# Mutating a nanobody against a DUF3859 protein

The target is a DUF3859 domain-containing protein from Paracoccaceae, possibly a single domain of it: MIDPSVAALQLGVFCALQEMNQRPAPGTLSGWIHVPEGEIDFHWPDRQIVPAQIGLAFGVKSRMTPGVFASGEMRVYRPGRTTPETWDSTFTDLSDQFGFFRFDREDELIPGTWRFEAWAGETRLYAVEFEVAPTAALPRIAQACGAIS

The starting nanobody, numbered sequentially along its chain, is: EVQLVESGGGLVQAGDSLRLSCTASGRISSNFVMAWFRQAPGKEREFVSVISLSDGIADYADSVRGRFSISADSAKNTVYLQMNSLKPEDTAVYYCAVPDYKNRVVRITSKGNFHWGQGTQVTVSS

Here is the predicted structure of the unmutated complex.
């Protein structure tokens, strides 16, 4: 379900091997989120099946309809959790909002359904699910990021 | 409840600059949105600029883009509107606005549910 104030969604998987800035995000398990220094394109657009591999990232870009400016939050549910990780985010018609998760640690490589939700107040802007699978199930994607760098 | 106090208006000549400020008190959160609107005599209140206090992302009406700049000082609960290259068409009462705390999806129109300040007059002479 996508709220009418959302004009476009893009989703997929990308190689996140480069350094990124960080911003405090107390609602996450790590306490911070990664902030890209520039635009990042998906290496595998439209893909929702993700290998559980350090260095891979996956998520959602959104653009609001003209005239919408929303202060909201991302909510990410790891498999089996009812309490999401959250962070503040701004959703505009001027630029893409990018909500993503990057695998940095072995304990984050949890196979199963990962749910991304975007919220502004009591309005859910979107909900998207990704399936994280063991790398043996997706060996070409899991190996590709070394070749891309 | 939120209370808003604008200041910094005045009479200036075309081409001059002014800096408006809006200080908010009461119920404020770190992911708050603050906006500036303006109303010229006999016209509807129109959007000028908006900023998210959580990350500093801002937007502007086309008529002021490139001339006006919005910023925030979260330590002082204050937003600023730096108005450069002022034109007589910028003459208006400028209002600070915050959305209702339950609604964080702001539509950039005067028809939204906002809490409004009392306004500050800006007059730009030829």

All structures and all effects of mutations described here are computed predictions, not measurements.

## The CDR3 loop

Would R104→F be a step backward for this binder? Yes, predicted binding worsens, and the starting design remains the current lead. Both arginine and phenylalanine form a backbone-to-backbone hydrogen bond with target S71 and rest against target G121, so the contacts do not explain the loss. A flexible, charged side chain may simply suit this site better than a rigid ring.

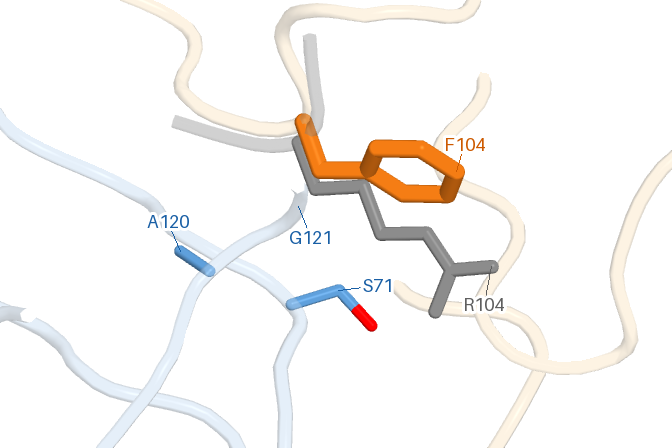
R104→F is shown with the old side chain in gray, the new one in orange, and target S71, A120 and G121 in blue. In every panel, a dashed line is a polar contact in that particular model; the discussion ignores those that don't recur across predictions.

Does I108→L leave predicted binding intact? Yes, essentially untouched. The backbone hydrogen bond with target G67 survives, while the residue's packing moves from target G67 to target F69. These similarly sized hydrophobic side chains appear interchangeable in this setting, and the current lead keeps isoleucine.

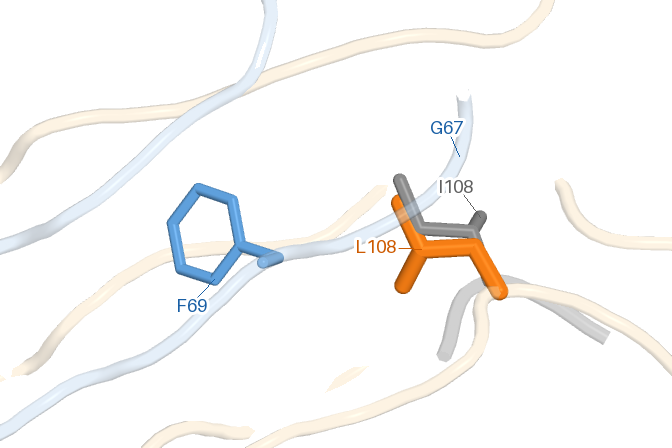
I108→L is shown beside target G67 and F69.

## The CDR2 loop

Is A58→I likely to improve, impair or maintain binding? It likely impairs it, so alanine stays. Alanine only grazes target F69 and L94, and isoleucine finds no lasting contact. Elsewhere, binder D55 and R107 gain hydrogen bonds to the backbones of target T90 and P66, respectively. However, binder R104 loses its backbone bond with target S71, and binder I108 stops leaning on target G67. The larger residue may be disturbing CDR3 from a distance.

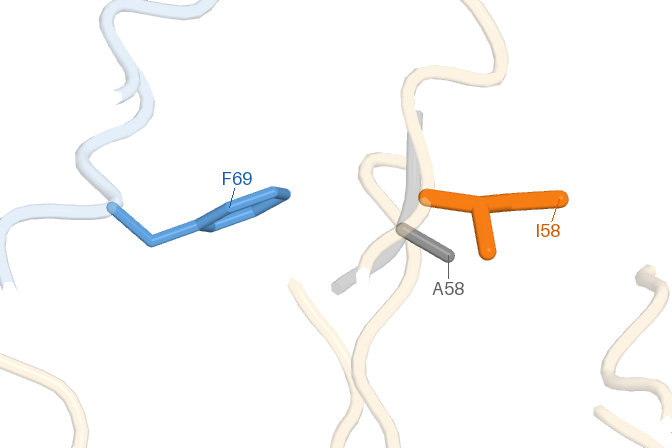
A58→I is shown near target F69.

Would D55→I set the binder back? Yes, predicted binding worsens sharply, and the variant is dropped. Aspartate forms a hydrogen bond with target T90, which an isoleucine side chain cannot do. That bond may help seat the starting design, but the variant cannot be placed reliably on the target, so its contacts are unknown.

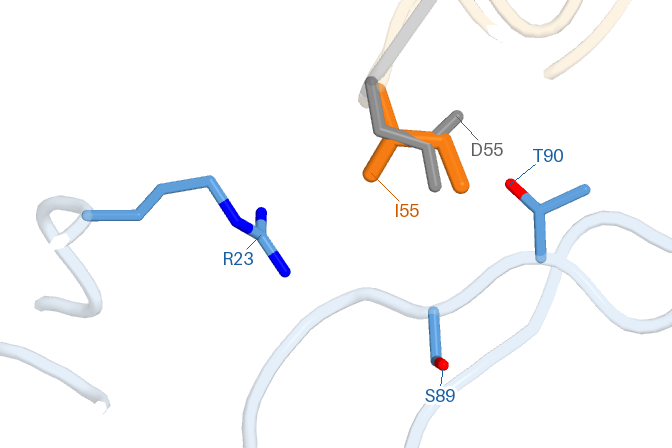
D55→I is laid onto the earlier design's pose, with target R23, S89 and T90.

Do V50→I, S52→R and D55→Y together leave binding intact? No, they are predicted to impair it severely, and none is kept. In the current lead, binder V50 and S52 lie against target F69, while binder S52 and D55 hydrogen-bond to target T90. The variant has no dependable bound arrangement. Every replacement is larger, which makes crowding plausible, though no single mutation can be blamed.

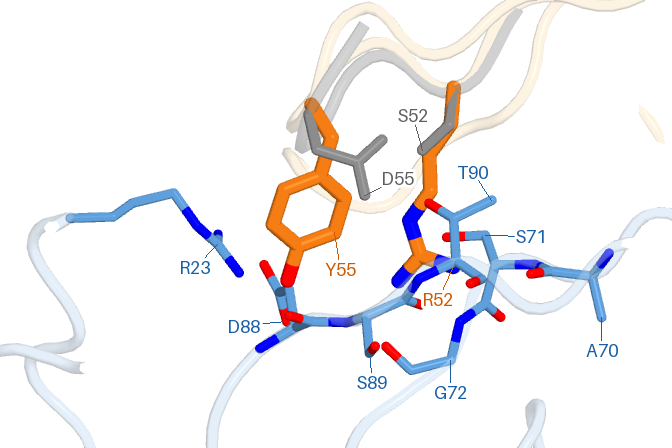
S52→R and D55→Y are laid onto the earlier design's pose, near target residues including S71, D88 and T90.

## Across CDR1, CDR2 and CDR3

Should we expect S30→R, in CDR1, to improve, impair or maintain binding? It likely maintains it. Serine just brushes target D88, whereas arginine forms a salt bridge with it, and binder N31 gains contact with target G72. A salt bridge exposed to water often gains little over leaving both charges solvated, which may be the case here. Serine stays.

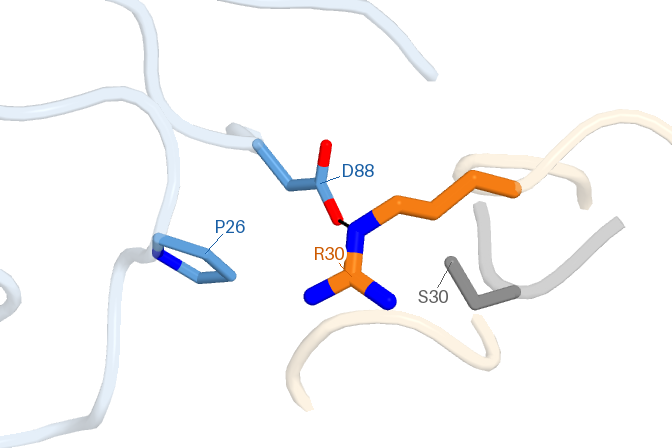
S30→R is shown with target P26 and D88.

Would R107→W, in CDR3, be a step backward? No, the prediction is more like standing still. Arginine skims target S5, T65, G67 and V68, and tryptophan settles more firmly against that valine. The added hydrophobic contact brings no evident benefit, so the current lead is unchanged.

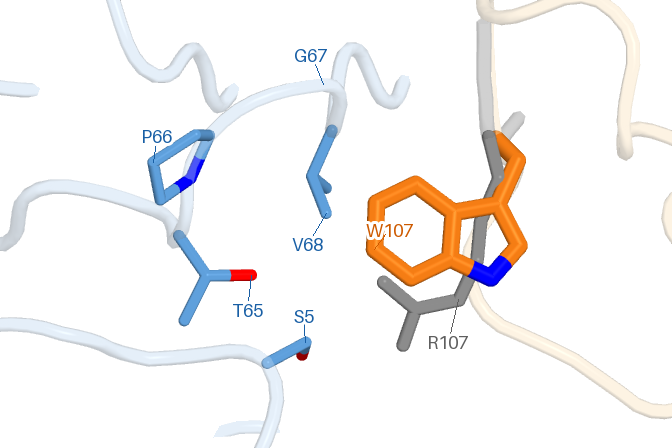
R107→W is shown with target S5, T65, P66, G67 and V68.

Does combining S52→V, V105→I and V106→L leave predicted binding intact? Yes, and it improves it, making this variant the current lead. In CDR2, valine at 52 stays against target F69 but gives up serine's contacts with target T90. In CDR3, position 105 moves from target A70 to target A120 and T123, while position 106 keeps its backbone hydrogen bond with target F69.

The whole binder also shifts. Its F32 now meets target S71 as its V33 leaves that residue, its I57 trades target F69 for target L94, and its D55 loses the hydrogen bond to target T90. The more hydrophobic side chains may fit the target's strands better in this orientation, but the credit belongs to the mutations as a group.

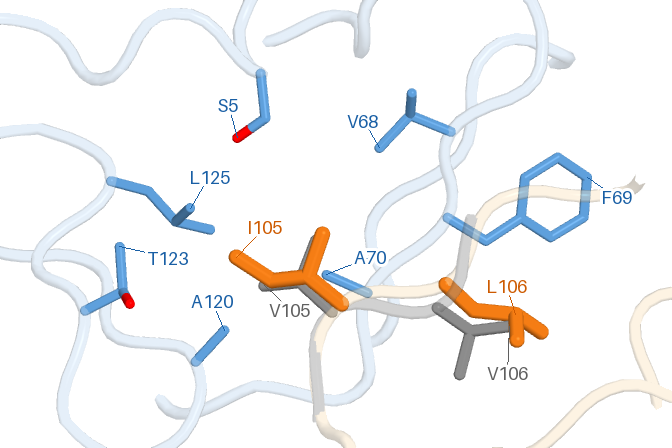
V105→I and V106→L are shown among target residues including F69, A70, A120 and T123.

Are F32→H, R104→L and I108→L together likely to improve, impair or maintain binding? They likely impair it greatly, and all are discarded. In the current lead, binder F32 touches target S71, and binder R104 pairs with that residue's backbone while lying against target A120 and G121. Binder I108 bonds to the backbone of target G67 and now rests on target F69. No trustworthy placement emerges for the variant. Leucine at 108 is tolerated in the starting design, which casts suspicion on the other mutations, although the pose has since shifted.

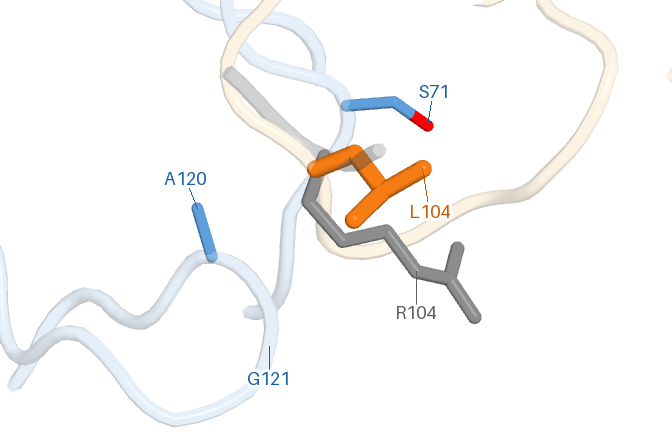
R104→L is shown with target S71, A120 and G121.

Would S54→T, L106→F and I108→V be a step backward? Yes, modelled binding worsens, so the current lead stands. Position 54 in CDR2 remains at the fringe of target T90. Phenylalanine at 106 keeps the backbone bond with target F69 and adds packing against it, while valine at 108 preserves the contacts with target G67 and F69. With no contact lost, the cause is unclear.

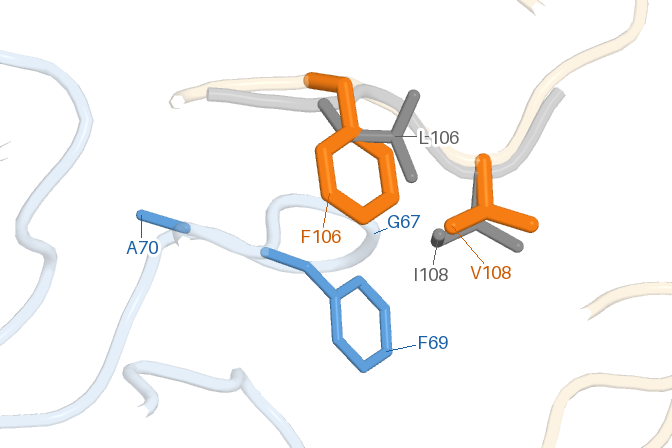
L106→F and I108→V are shown with target G67, F69 and A70.

Do V52→I, I57→E and R107→L leave binding intact? No, the predicted loss is large, and none carries forward. Beforehand, binder V52 sits against target F69, binder I57 meets target L94, and binder R107 lightly touches target G67 and V68. The variant's position on the target is uncertain. Extra bulk at 52 or a negative charge in the neighborhood of target D93 could contribute, but this combination cannot separate them.

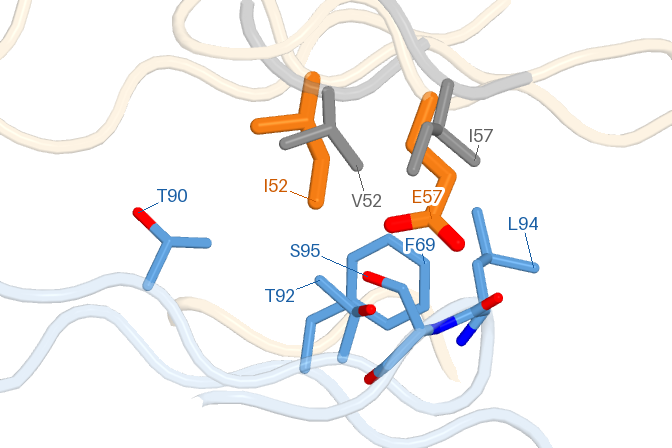
V52→I and I57→E are laid onto the earlier design's pose, with target F69, T90, T92, L94 and S95.

## Around target F69 and the T92–S95 loop

Is D55→Y alone likely to improve, impair or maintain binding? It likely impairs it, and aspartate stays. In the current lead this CDR2 aspartate has no stable partner on the target. Tyrosine reaches target T90, and binder V52 gains contact with target T92, so the contacts do not account for the decline. Since isoleucine also fares poorly here, a small, charged residue may help the loop's shape or solvation.

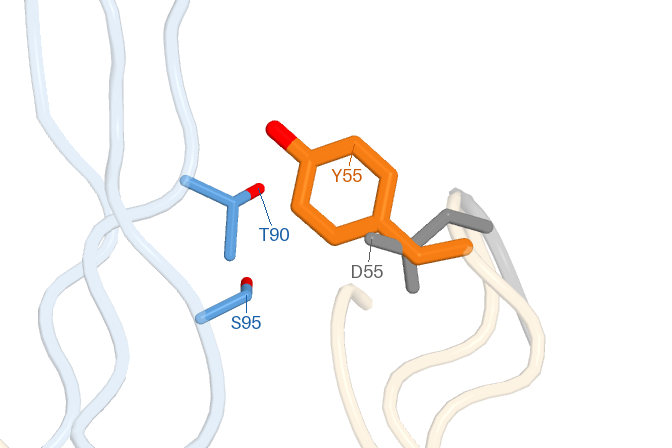
D55→Y is shown with target T90 and S95.

Would N103→T be a step backward for the binder? No, it is a predicted step forward, and the variant becomes the current lead. Neither asparagine nor threonine makes sustained contact with the target, so there is no direct explanation at the interface. Threonine favors extended backbones and might prepare the adjoining stretch of CDR3 for pairing with the target's strand.

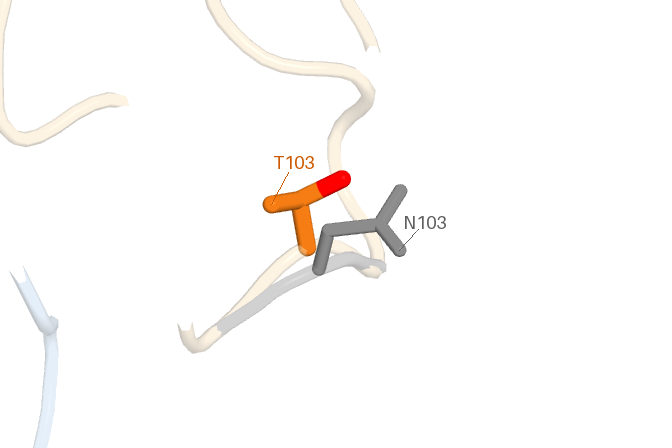
N103→T is shown with no target residue close enough to be drawn.

Does I57→L leave predicted binding intact? No, it impairs it badly, and the mutation is rejected. Both side chains reach from CDR2 to target L94, so the contacts leave this large drop unexplained. Leucine differs from isoleucine only in where it branches, a reminder that a conservative mutation need not have a small effect.

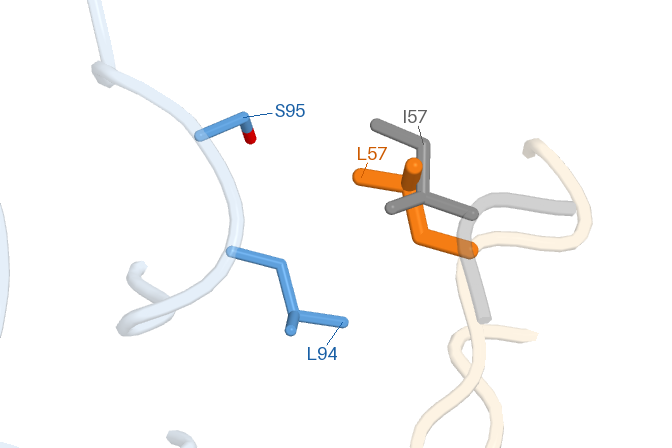
I57→L is shown beside target L94 and S95.

Should V33→D, V50→M and I108→T be expected to improve, impair or maintain binding? They likely impair it severely, leaving the current lead in place. The original residues converge on target F69 from CDR1, CDR2 and CDR3, while the variant has no convincing docked arrangement. Putting a charge, a longer chain and a hydroxyl around the aromatic ring probably disrupts its hydrophobic surroundings, though each mutation's share is unknown.

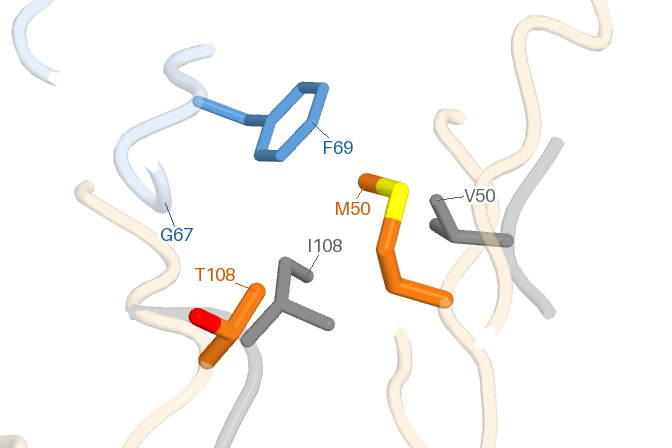
I108→T and V50→M are shown with target G67 and F69.

Would I108→T by itself set the binder back? Yes, predicted binding worsens, though less than with the preceding combination, and isoleucine stays. Threonine keeps the backbone bond with target G67 and lies against both target G67 and F69. Elsewhere, binder F32 loses its contacts with target F69, A70 and S71, and binder D59 comes close to the similarly charged target D93. Binder K102 gains packing and a backbone bond with target E122, apparently too little to compensate. A smaller, more polar residue at 108 seems to alter how the other loops sit.

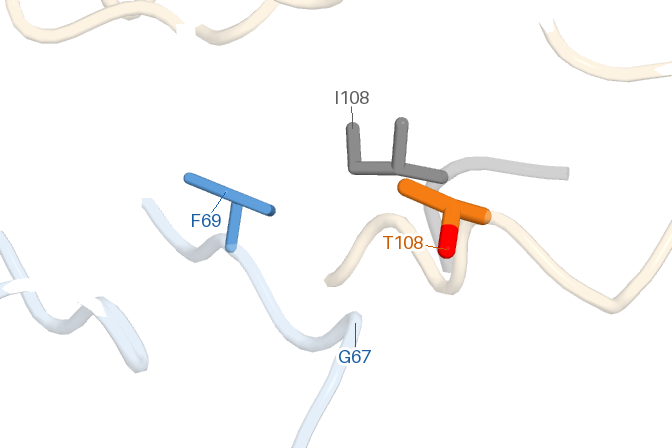
I108→T is shown beside target G67 and F69.

Does I57→R leave binding intact? Yes, and it is predicted to improve it, so this variant becomes the current lead. Isoleucine's packing against target L94 gives way to hydrogen bonds with target T92, S95 and the backbone of T90. Arginine is long and ends in a group rich in hydrogen-bond donors, which plausibly suits this oxygen-rich patch better than either isoleucine or leucine does.

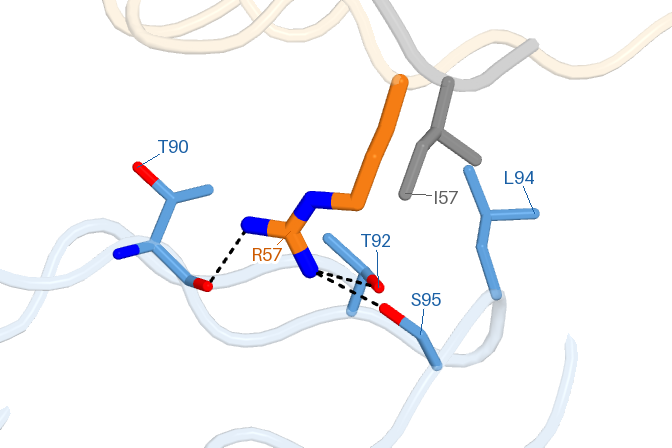
I57→R is shown with target T90, T92, L94 and S95.

Is I108→G likely to improve, impair or maintain binding? It likely impairs it greatly, and the mutation is not kept. Isoleucine supplies a backbone bond with target G67 and packing against target F69, whereas the glycine variant cannot be positioned with confidence. Glycine could form the same bond in principle, but it removes the side chain and loosens the loop. Taken with the leucine and threonine variants, this suggests that position 108 needs hydrophobic bulk.

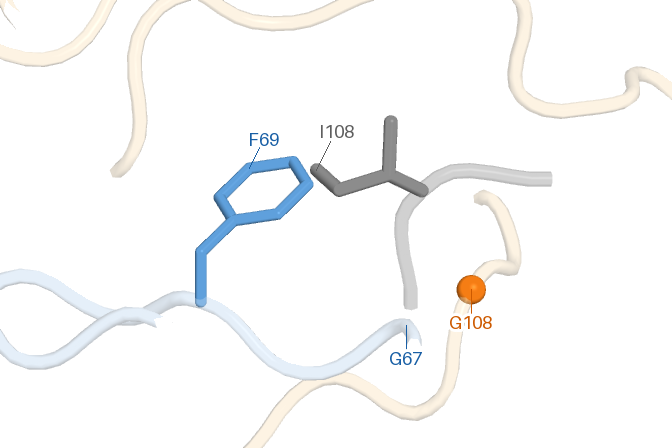
I108→G is shown beside target G67 and F69.

## The whole interface

The best design carries S52→V, I57→R, N103→T, V105→I and V106→L. It has a confidently modelled interface and is predicted to bind far better than the starting nanobody.

Its sequence is: EVQLVESGGGLVQAGDSLRLSCTASGRISSNFVMAWFRQAPGKEREFVSVIVLSDGRADYADSVRGRFSISADSAKNTVYLQMNSLKPEDTAVYYCAVPDYKTRILRITSKGNFHWGQGTQVTVSS

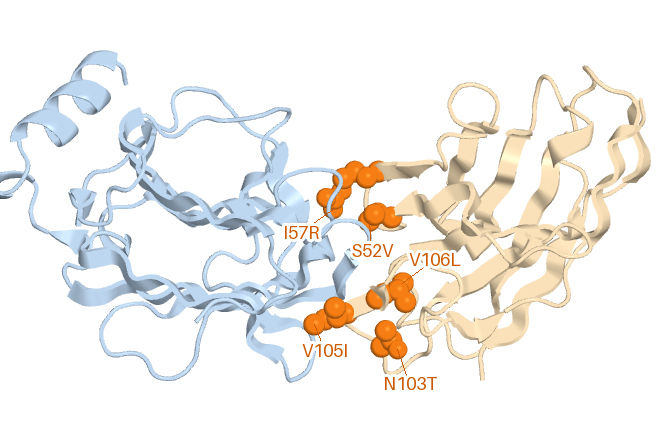
The final complex is shown with the target in pale blue, the binder in pale orange, and the side chains that differ from the start as orange spheres.

What does this target want from a binder? The predictions favor a hydrophobic cradle around target F69, built from binder F32, V33, V50, V52 and I108. Beside it, CDR3 pairs backbone to backbone with the target, joining binder R104, L106 and I108 to target S71, F69 and G67, respectively, while binder I105 rests on target A120 and T123. Toward target T90, T92 and S95, they favor a long hydrogen-bond donor, arginine, at binder position 57. They also prefer threonine at binder position 103 and aspartate at 55, perhaps for loop shape.

On the binder, the predictions discourage a small or polar residue at 108, phenylalanine at 104, leucine at 57, and large hydrophobic residues at 55 or 58. They give no reward to the extra contacts made by arginine at 30 or tryptophan at 107, and favor preserving the cradle and backbone pairing while matching the target's neighboring polar loop.